Researcher: The surface this minibinder covers is a mostly helical face of a DUF2764 domain-containing protein from the PVC group, with nonpolar patches among charged residues and short loops.

Target sequence: MAYYSLVASLPSLQIGDEPPFTTEEYVDNCAQWVTERETEILRKVLLQEPDIAPCPLCKTVYDLECQIRNAVARQRGQKLGIDFKEYLQPHDGFSGQIETFVADAMNQTDPVELEQYLDRGRWKLAEELVGQDPFGFEKVLAYGIQLKIVDRWNRMDVSAGKEKLEAVITANTEKEEKSDESDHPSDQTDFMEN

Starting binder: MTLREILEEVKKVGPMPKDEEEFEENKKKKRELAKKRLKELPEVSEEDKEKFLDGLDEFFENNKKVLEESDLWKIFSEKRR

Modeller: All structures and binding changes here are computed predictions, not measurements. Each trial mutates the binder's running best and is compared with it.

Researcher: How would you characterise the binding outcome of Asn63Ile?

Modeller: Predicted binding is about unchanged, so the starting design stays. Asn63, in the binder's third helix, hydrogen-bonds to target Asp110 and rests on Pro111. Isoleucine touches target Val112 instead, apparently an even trade.

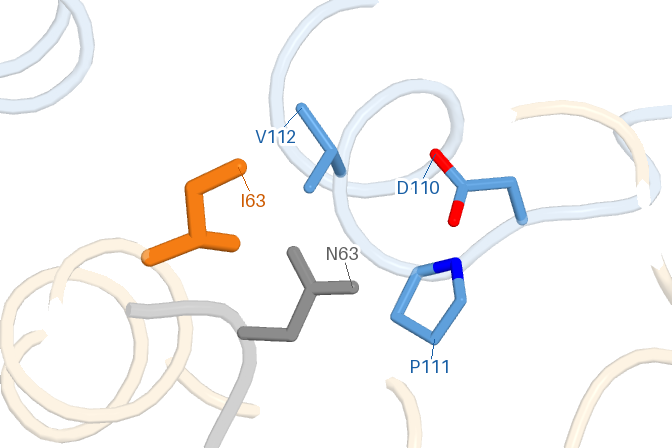
Asn63Ile near target Asp110, Pro111 and Val112, with the old side chain gray, the new one orange and target residues blue. These views use one predicted model apiece and draw its polar contacts as dashes; the description keeps to bonds found in a majority of the models.

Researcher: Does Asn62Asp, next door, weaken or strengthen the association?

Modeller: It strengthens the predicted association and becomes the running best. Aspartate keeps asparagine's contact with target Val158 and adds hydrogen bonds to the backbone of Ala160 and Gly161. These lie at the start of a target helix, where exposed backbone NH groups probably welcome a negative charge.

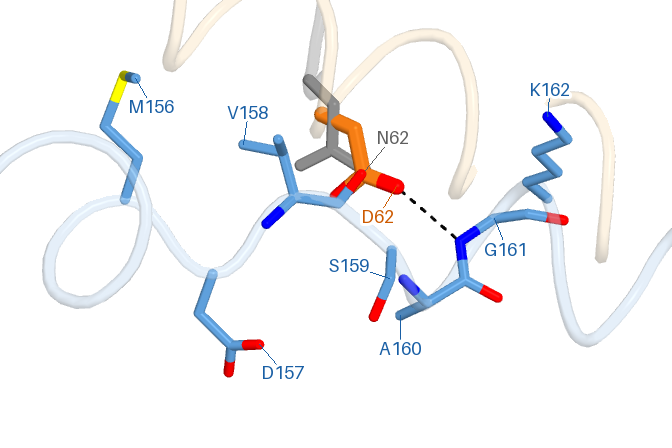
Asn62Asp beside target Val158, Ala160 and Gly161.

Researcher: What happens to affinity with Lys18Ala and Glu69Gln together?

Modeller: Predicted affinity rises, and both mutations are carried forward. In a binder loop, Lys18 only grazes target Arg76 and Leu80, whereas alanine settles against Leu80. Binder residue 69, in the third helix, touches target Met156 either way. Neither mutation can take the credit alone.

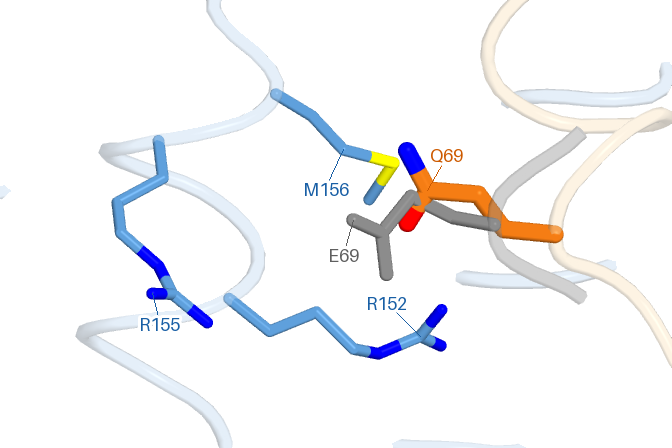
Glu69Gln near target Arg152, Arg155 and Met156.

Researcher: What is the impact of Lys79Leu on binding strength?

Modeller: Computed binding strength increases, and the leucine joins the running best. In the binder's fourth helix, lysine reaches only target Tyr87, while leucine nestles among Ala73, Arg76, Phe84 and Tyr87. This largely nonpolar patch seems to prefer a branched hydrocarbon to a charged tip.

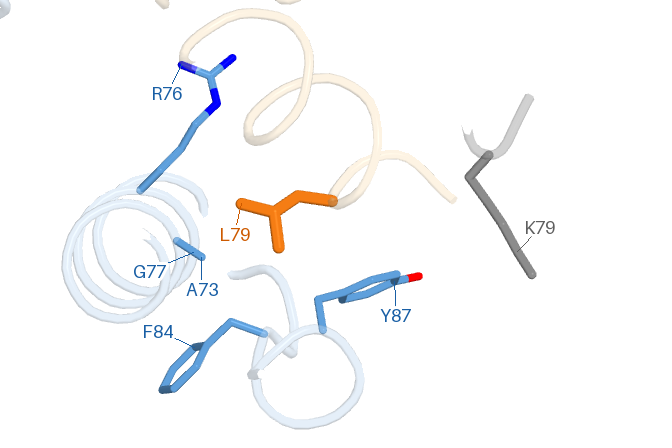
Lys79Leu with target Ala73, Arg76, Phe84 and Tyr87, the old binder overlaid on the new pose.

Researcher: How do Glu58Gln and Ile75Glu together affect binding?

Modeller: Unfavourably: modelled binding suffers, and both are dropped. In the third helix, Gln58 loses glutamate's salt bridge to target Lys164, though binder Asp54 picks one up. In the fourth, Glu75 trades isoleucine's packing on target Arg69, Val72 and Ala73 for a salt bridge to Arg69. Either loss could be responsible.

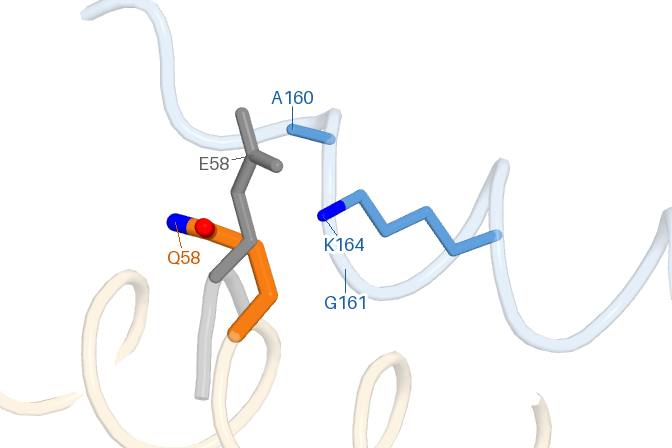
Glu58Gln beside target Ala160, Gly161 and Lys164.

Researcher: Do Asp48Ala and Arg81Tyr make the binder stick better?

Modeller: No, predicted binding stays roughly where it was, and neither is kept. Alanine, in the third helix, gives up Asp48's salt bridge to target Lys175 and most of its contact with Val168. The binder's last residue only brushes target Tyr87, before and after. That bridge looks dispensable, unless the tyrosine masks its loss.

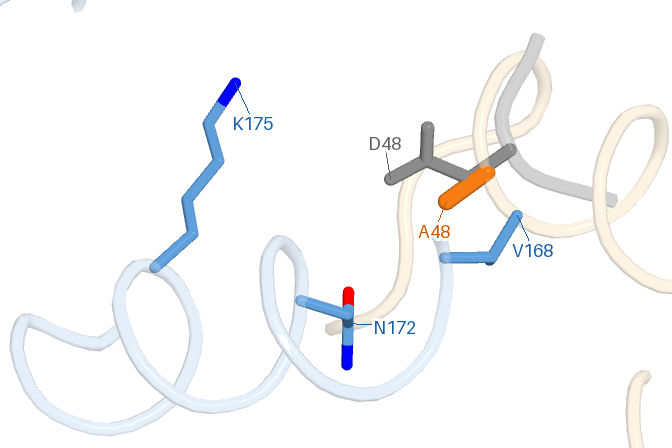
Asp48Ala near target Val168, Asn172 and Lys175.

Researcher: What is the binding outcome of Val66Trp?

Modeller: Predicted binding is severely impaired, so valine stays. From the third helix, it fits among target Pro111, Val112, Glu115, Trp153 and Val158. Tryptophan reaches Met156 and hydrogen-bonds to the backbone of Arg152, but loses Pro111, Trp153 and Val158. The ring is probably too bulky for this hollow.

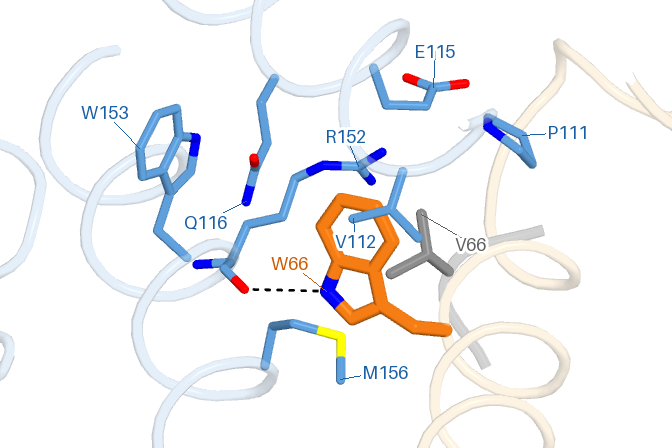
Val66Trp among target Pro111, Val112, Glu115, Arg152, Trp153 and Met156.

Researcher: Does Leu3Tyr weaken or strengthen the association?

Modeller: It weakens the modelled association and is set aside. Leu3, in the first helix, lies against target Ile169 and Asn172. Tyrosine adds Val168, but binder Leu7 loses Ile169 and binder Asp48 loses Val168, so the larger ring may disturb its neighbours.

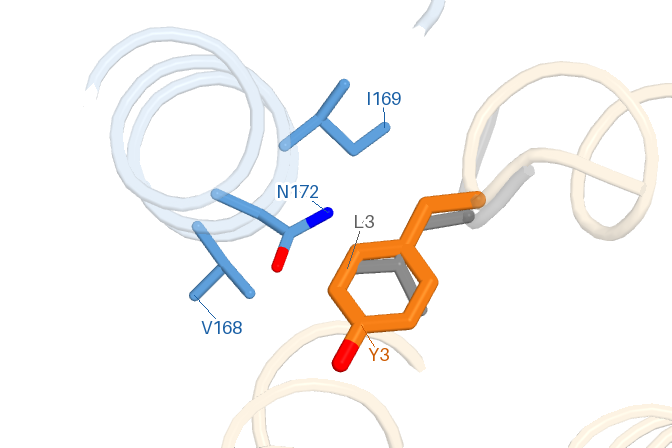
Leu3Tyr against target Val168, Ile169 and Asn172.

Researcher: What happens to affinity when Phe76His is introduced?

Modeller: Predicted affinity falls, so phenylalanine remains. From the fourth helix it presses on target Arg76 and Met106, while histidine only skims Arg76 and Leu80. A smaller, more polar ring presumably fills this space less well.

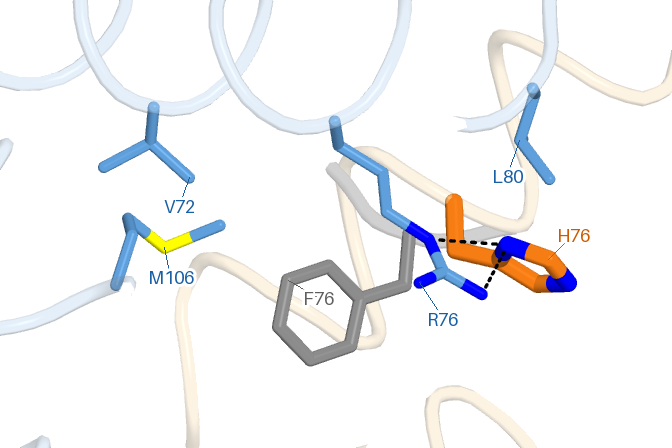
Phe76His near target Val72, Arg76, Leu80 and Met106.

Researcher: What impact does Val66Ala have on binding strength?

Modeller: Computed binding strength decreases, and alanine is not kept. It retains target Pro111 and Val112 but cannot reach Glu115, Trp153 or Val158. With tryptophan also worse, the hollow seems to select for a side chain near valine's size.

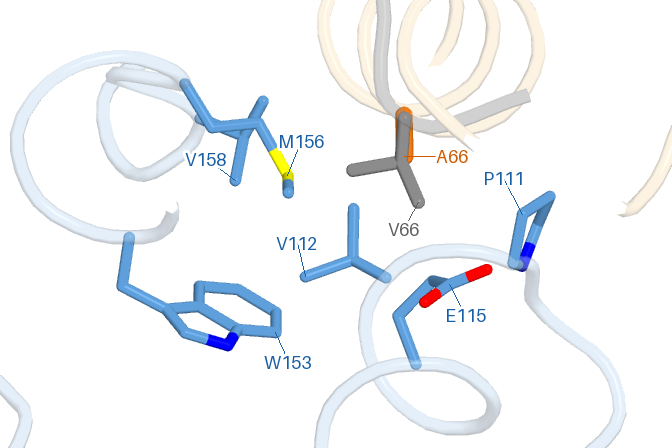
Val66Ala among target Pro111, Val112, Glu115, Trp153 and Val158.

Researcher: How would you describe the effect of Leu79Gln?

Modeller: It is unfavourable for predicted binding, so leucine stays. Glutamine makes no lasting target contact, abandoning Ala73, Arg76, Phe84 and Tyr87. It is similar in size, which points to polarity as the problem.

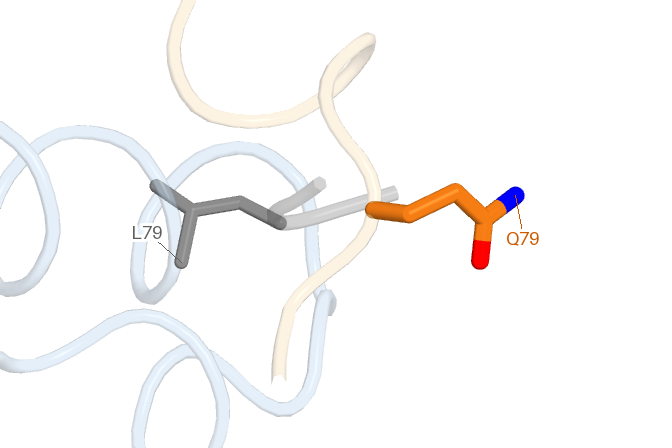
Leu79Gln, the old binder overlaid on the new pose, with no target residue near enough to draw.

Researcher: Does Leu79Arg make the binder stick better?

Modeller: No, it makes predicted binding worse and is dropped. Arginine also leaves leucine's patch without finding a stable partner. Lysine, glutamine and arginine all trail leucine, consistent with a need for nonpolar packing here.

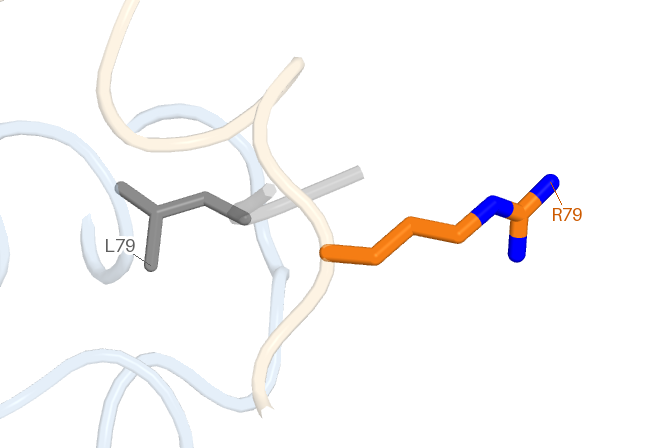
Leu79Arg, the old binder overlaid on the new pose, with no target residue near enough to draw.

Researcher: How would you characterise the outcome of Lys12Arg?

Modeller: Modelled binding is essentially unchanged, as is the running best. In the first helix, both side chains merely graze target Thr109, so exchanging one positive charge for another probably matters little.

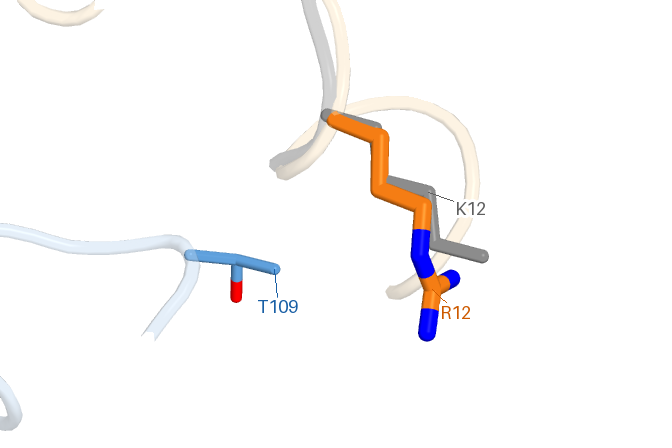
Lys12Arg near target Thr109.

Researcher: Do Asp62Asn and Arg81Ile together weaken or strengthen the association?

Modeller: They weaken the predicted association, and neither is kept. Asparagine still touches target Val158, but its backbone hydrogen bond goes to Val158 instead of Gly161. Binder residue 81 stays at the fringe of target Tyr87. I suspect position 62, though this pair cannot settle it.

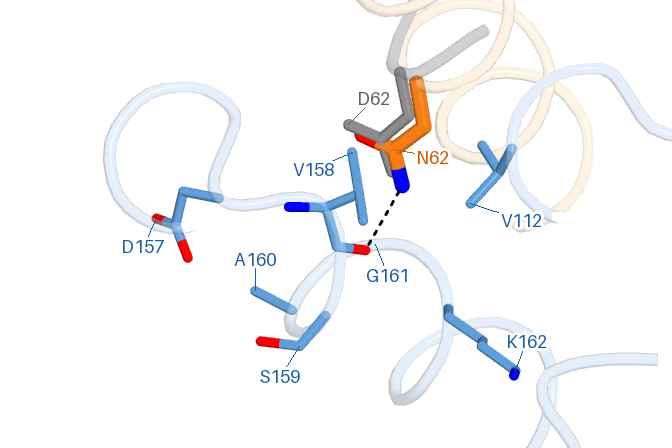
Asp62Asn beside target Val158, Ala160 and Gly161.

Researcher: What happens to affinity with Asp62Asn alone?

Modeller: Predicted affinity falls, so aspartate stays. The hydrogen bond again moves from target Gly161 to Val158, and binder Lys65 and Val66 lose their hold on Val158. This mutation is costly by itself, supporting the idea that the start of the target helix prefers a carboxylate.

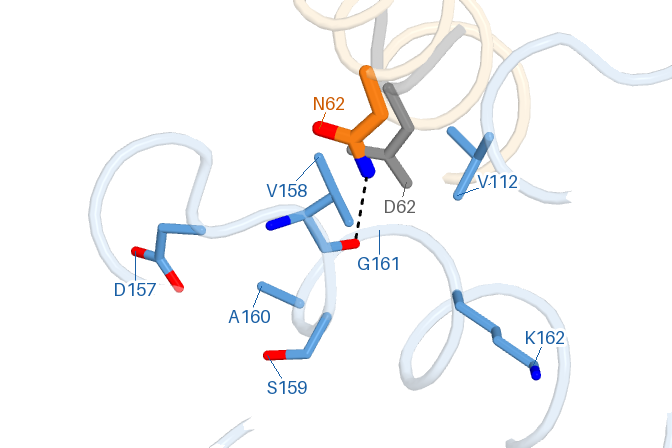
Asp62Asn alone, beside target Val158, Ala160 and Gly161.

Researcher: What is the impact of Phe52Ile with Asp71Pro?

Modeller: Computed binding strength decreases sharply, and both are discarded. Phe52, in the third helix, covers target Leu165, Val168 and Ile169, and isoleucine loses Ile169. Pro71 removes a negative charge near target Glu65, but makes no steady contact and might alter the fourth helix. Their shares of the loss cannot be separated.

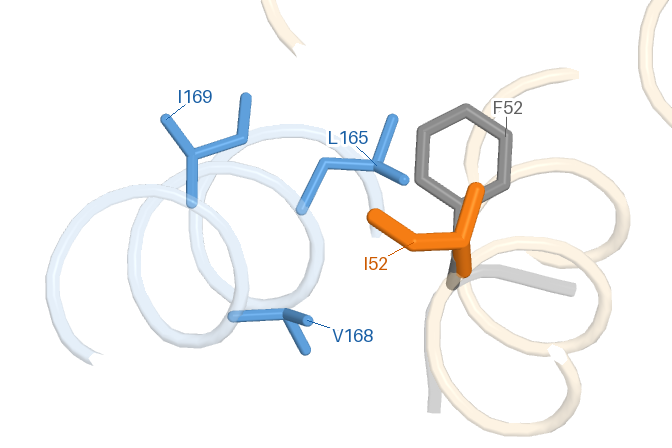
Phe52Ile against target Leu165, Val168 and Ile169.

Researcher: What is the effect of Ile75Lys on binding?

Modeller: It is strongly unfavourable in the prediction, so isoleucine stays. Lysine leaves target Arg69, Val72 and Ala73 and touches only Tyr87. Lost nonpolar packing is a likely cause, and would fit the earlier Glu75 variant too; repulsion from target Arg69 may add to it.

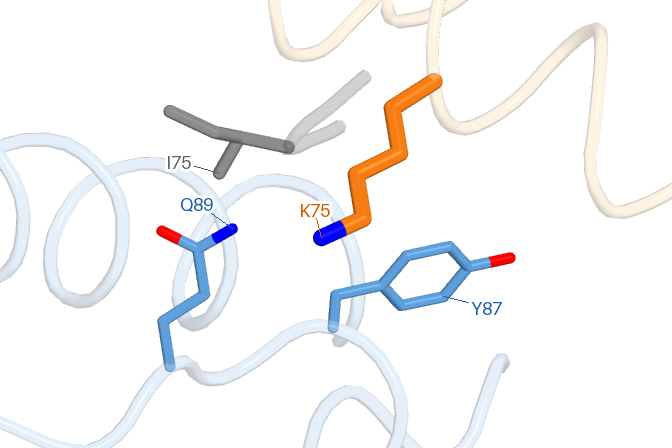
Ile75Lys near target Tyr87 and Gln89, the old binder overlaid on the new pose.

Researcher: Which design is best overall?

Modeller: The one carrying Lys18Ala, Asn62Asp, Glu69Gln and Lys79Leu. It is predicted to bind far better than the start, with a confidently modelled interface.

Final binder: MTLREILEEVKKVGPMPADEEEFEENKKKKRELAKKRLKELPEVSEEDKEKFLDGLDEFFEDNKKVLEQSDLWKIFSELRR

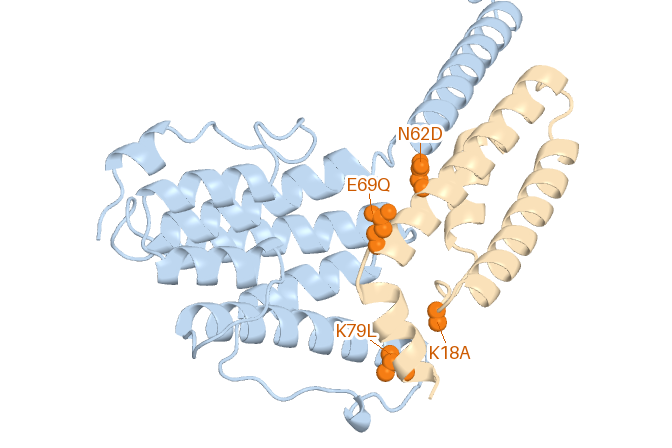
The final complex, target pale blue and binder pale orange, with side chains that differ from the start as orange spheres.

Researcher: What does this target want from a binder?

Modeller: The predictions favour well-fitted nonpolar side chains and a precisely placed negative charge. Binder Ile75, Phe76 and Leu79 cover the target patch around Val72, Ala73, Phe84 and Met106. Binder Val66 fills the hollow by target Val112 and Trp153, and binder Asp62 meets the backbone at target Gly161. Binder Leu3 and Phe52 cover the target helix around Ile169, though Phe52 is never varied alone. Likewise, binder Ala18 and Gln69 are supported only as a pair.

The predictions argue against polar or charged replacements at binder positions 75, 76 and 79, much larger or smaller residues at 66, tyrosine at 3 and asparagine at 62. Positions 12 and 63, and less certainly 48 and 81, appear to tolerate change without gaining from the substitutions tried.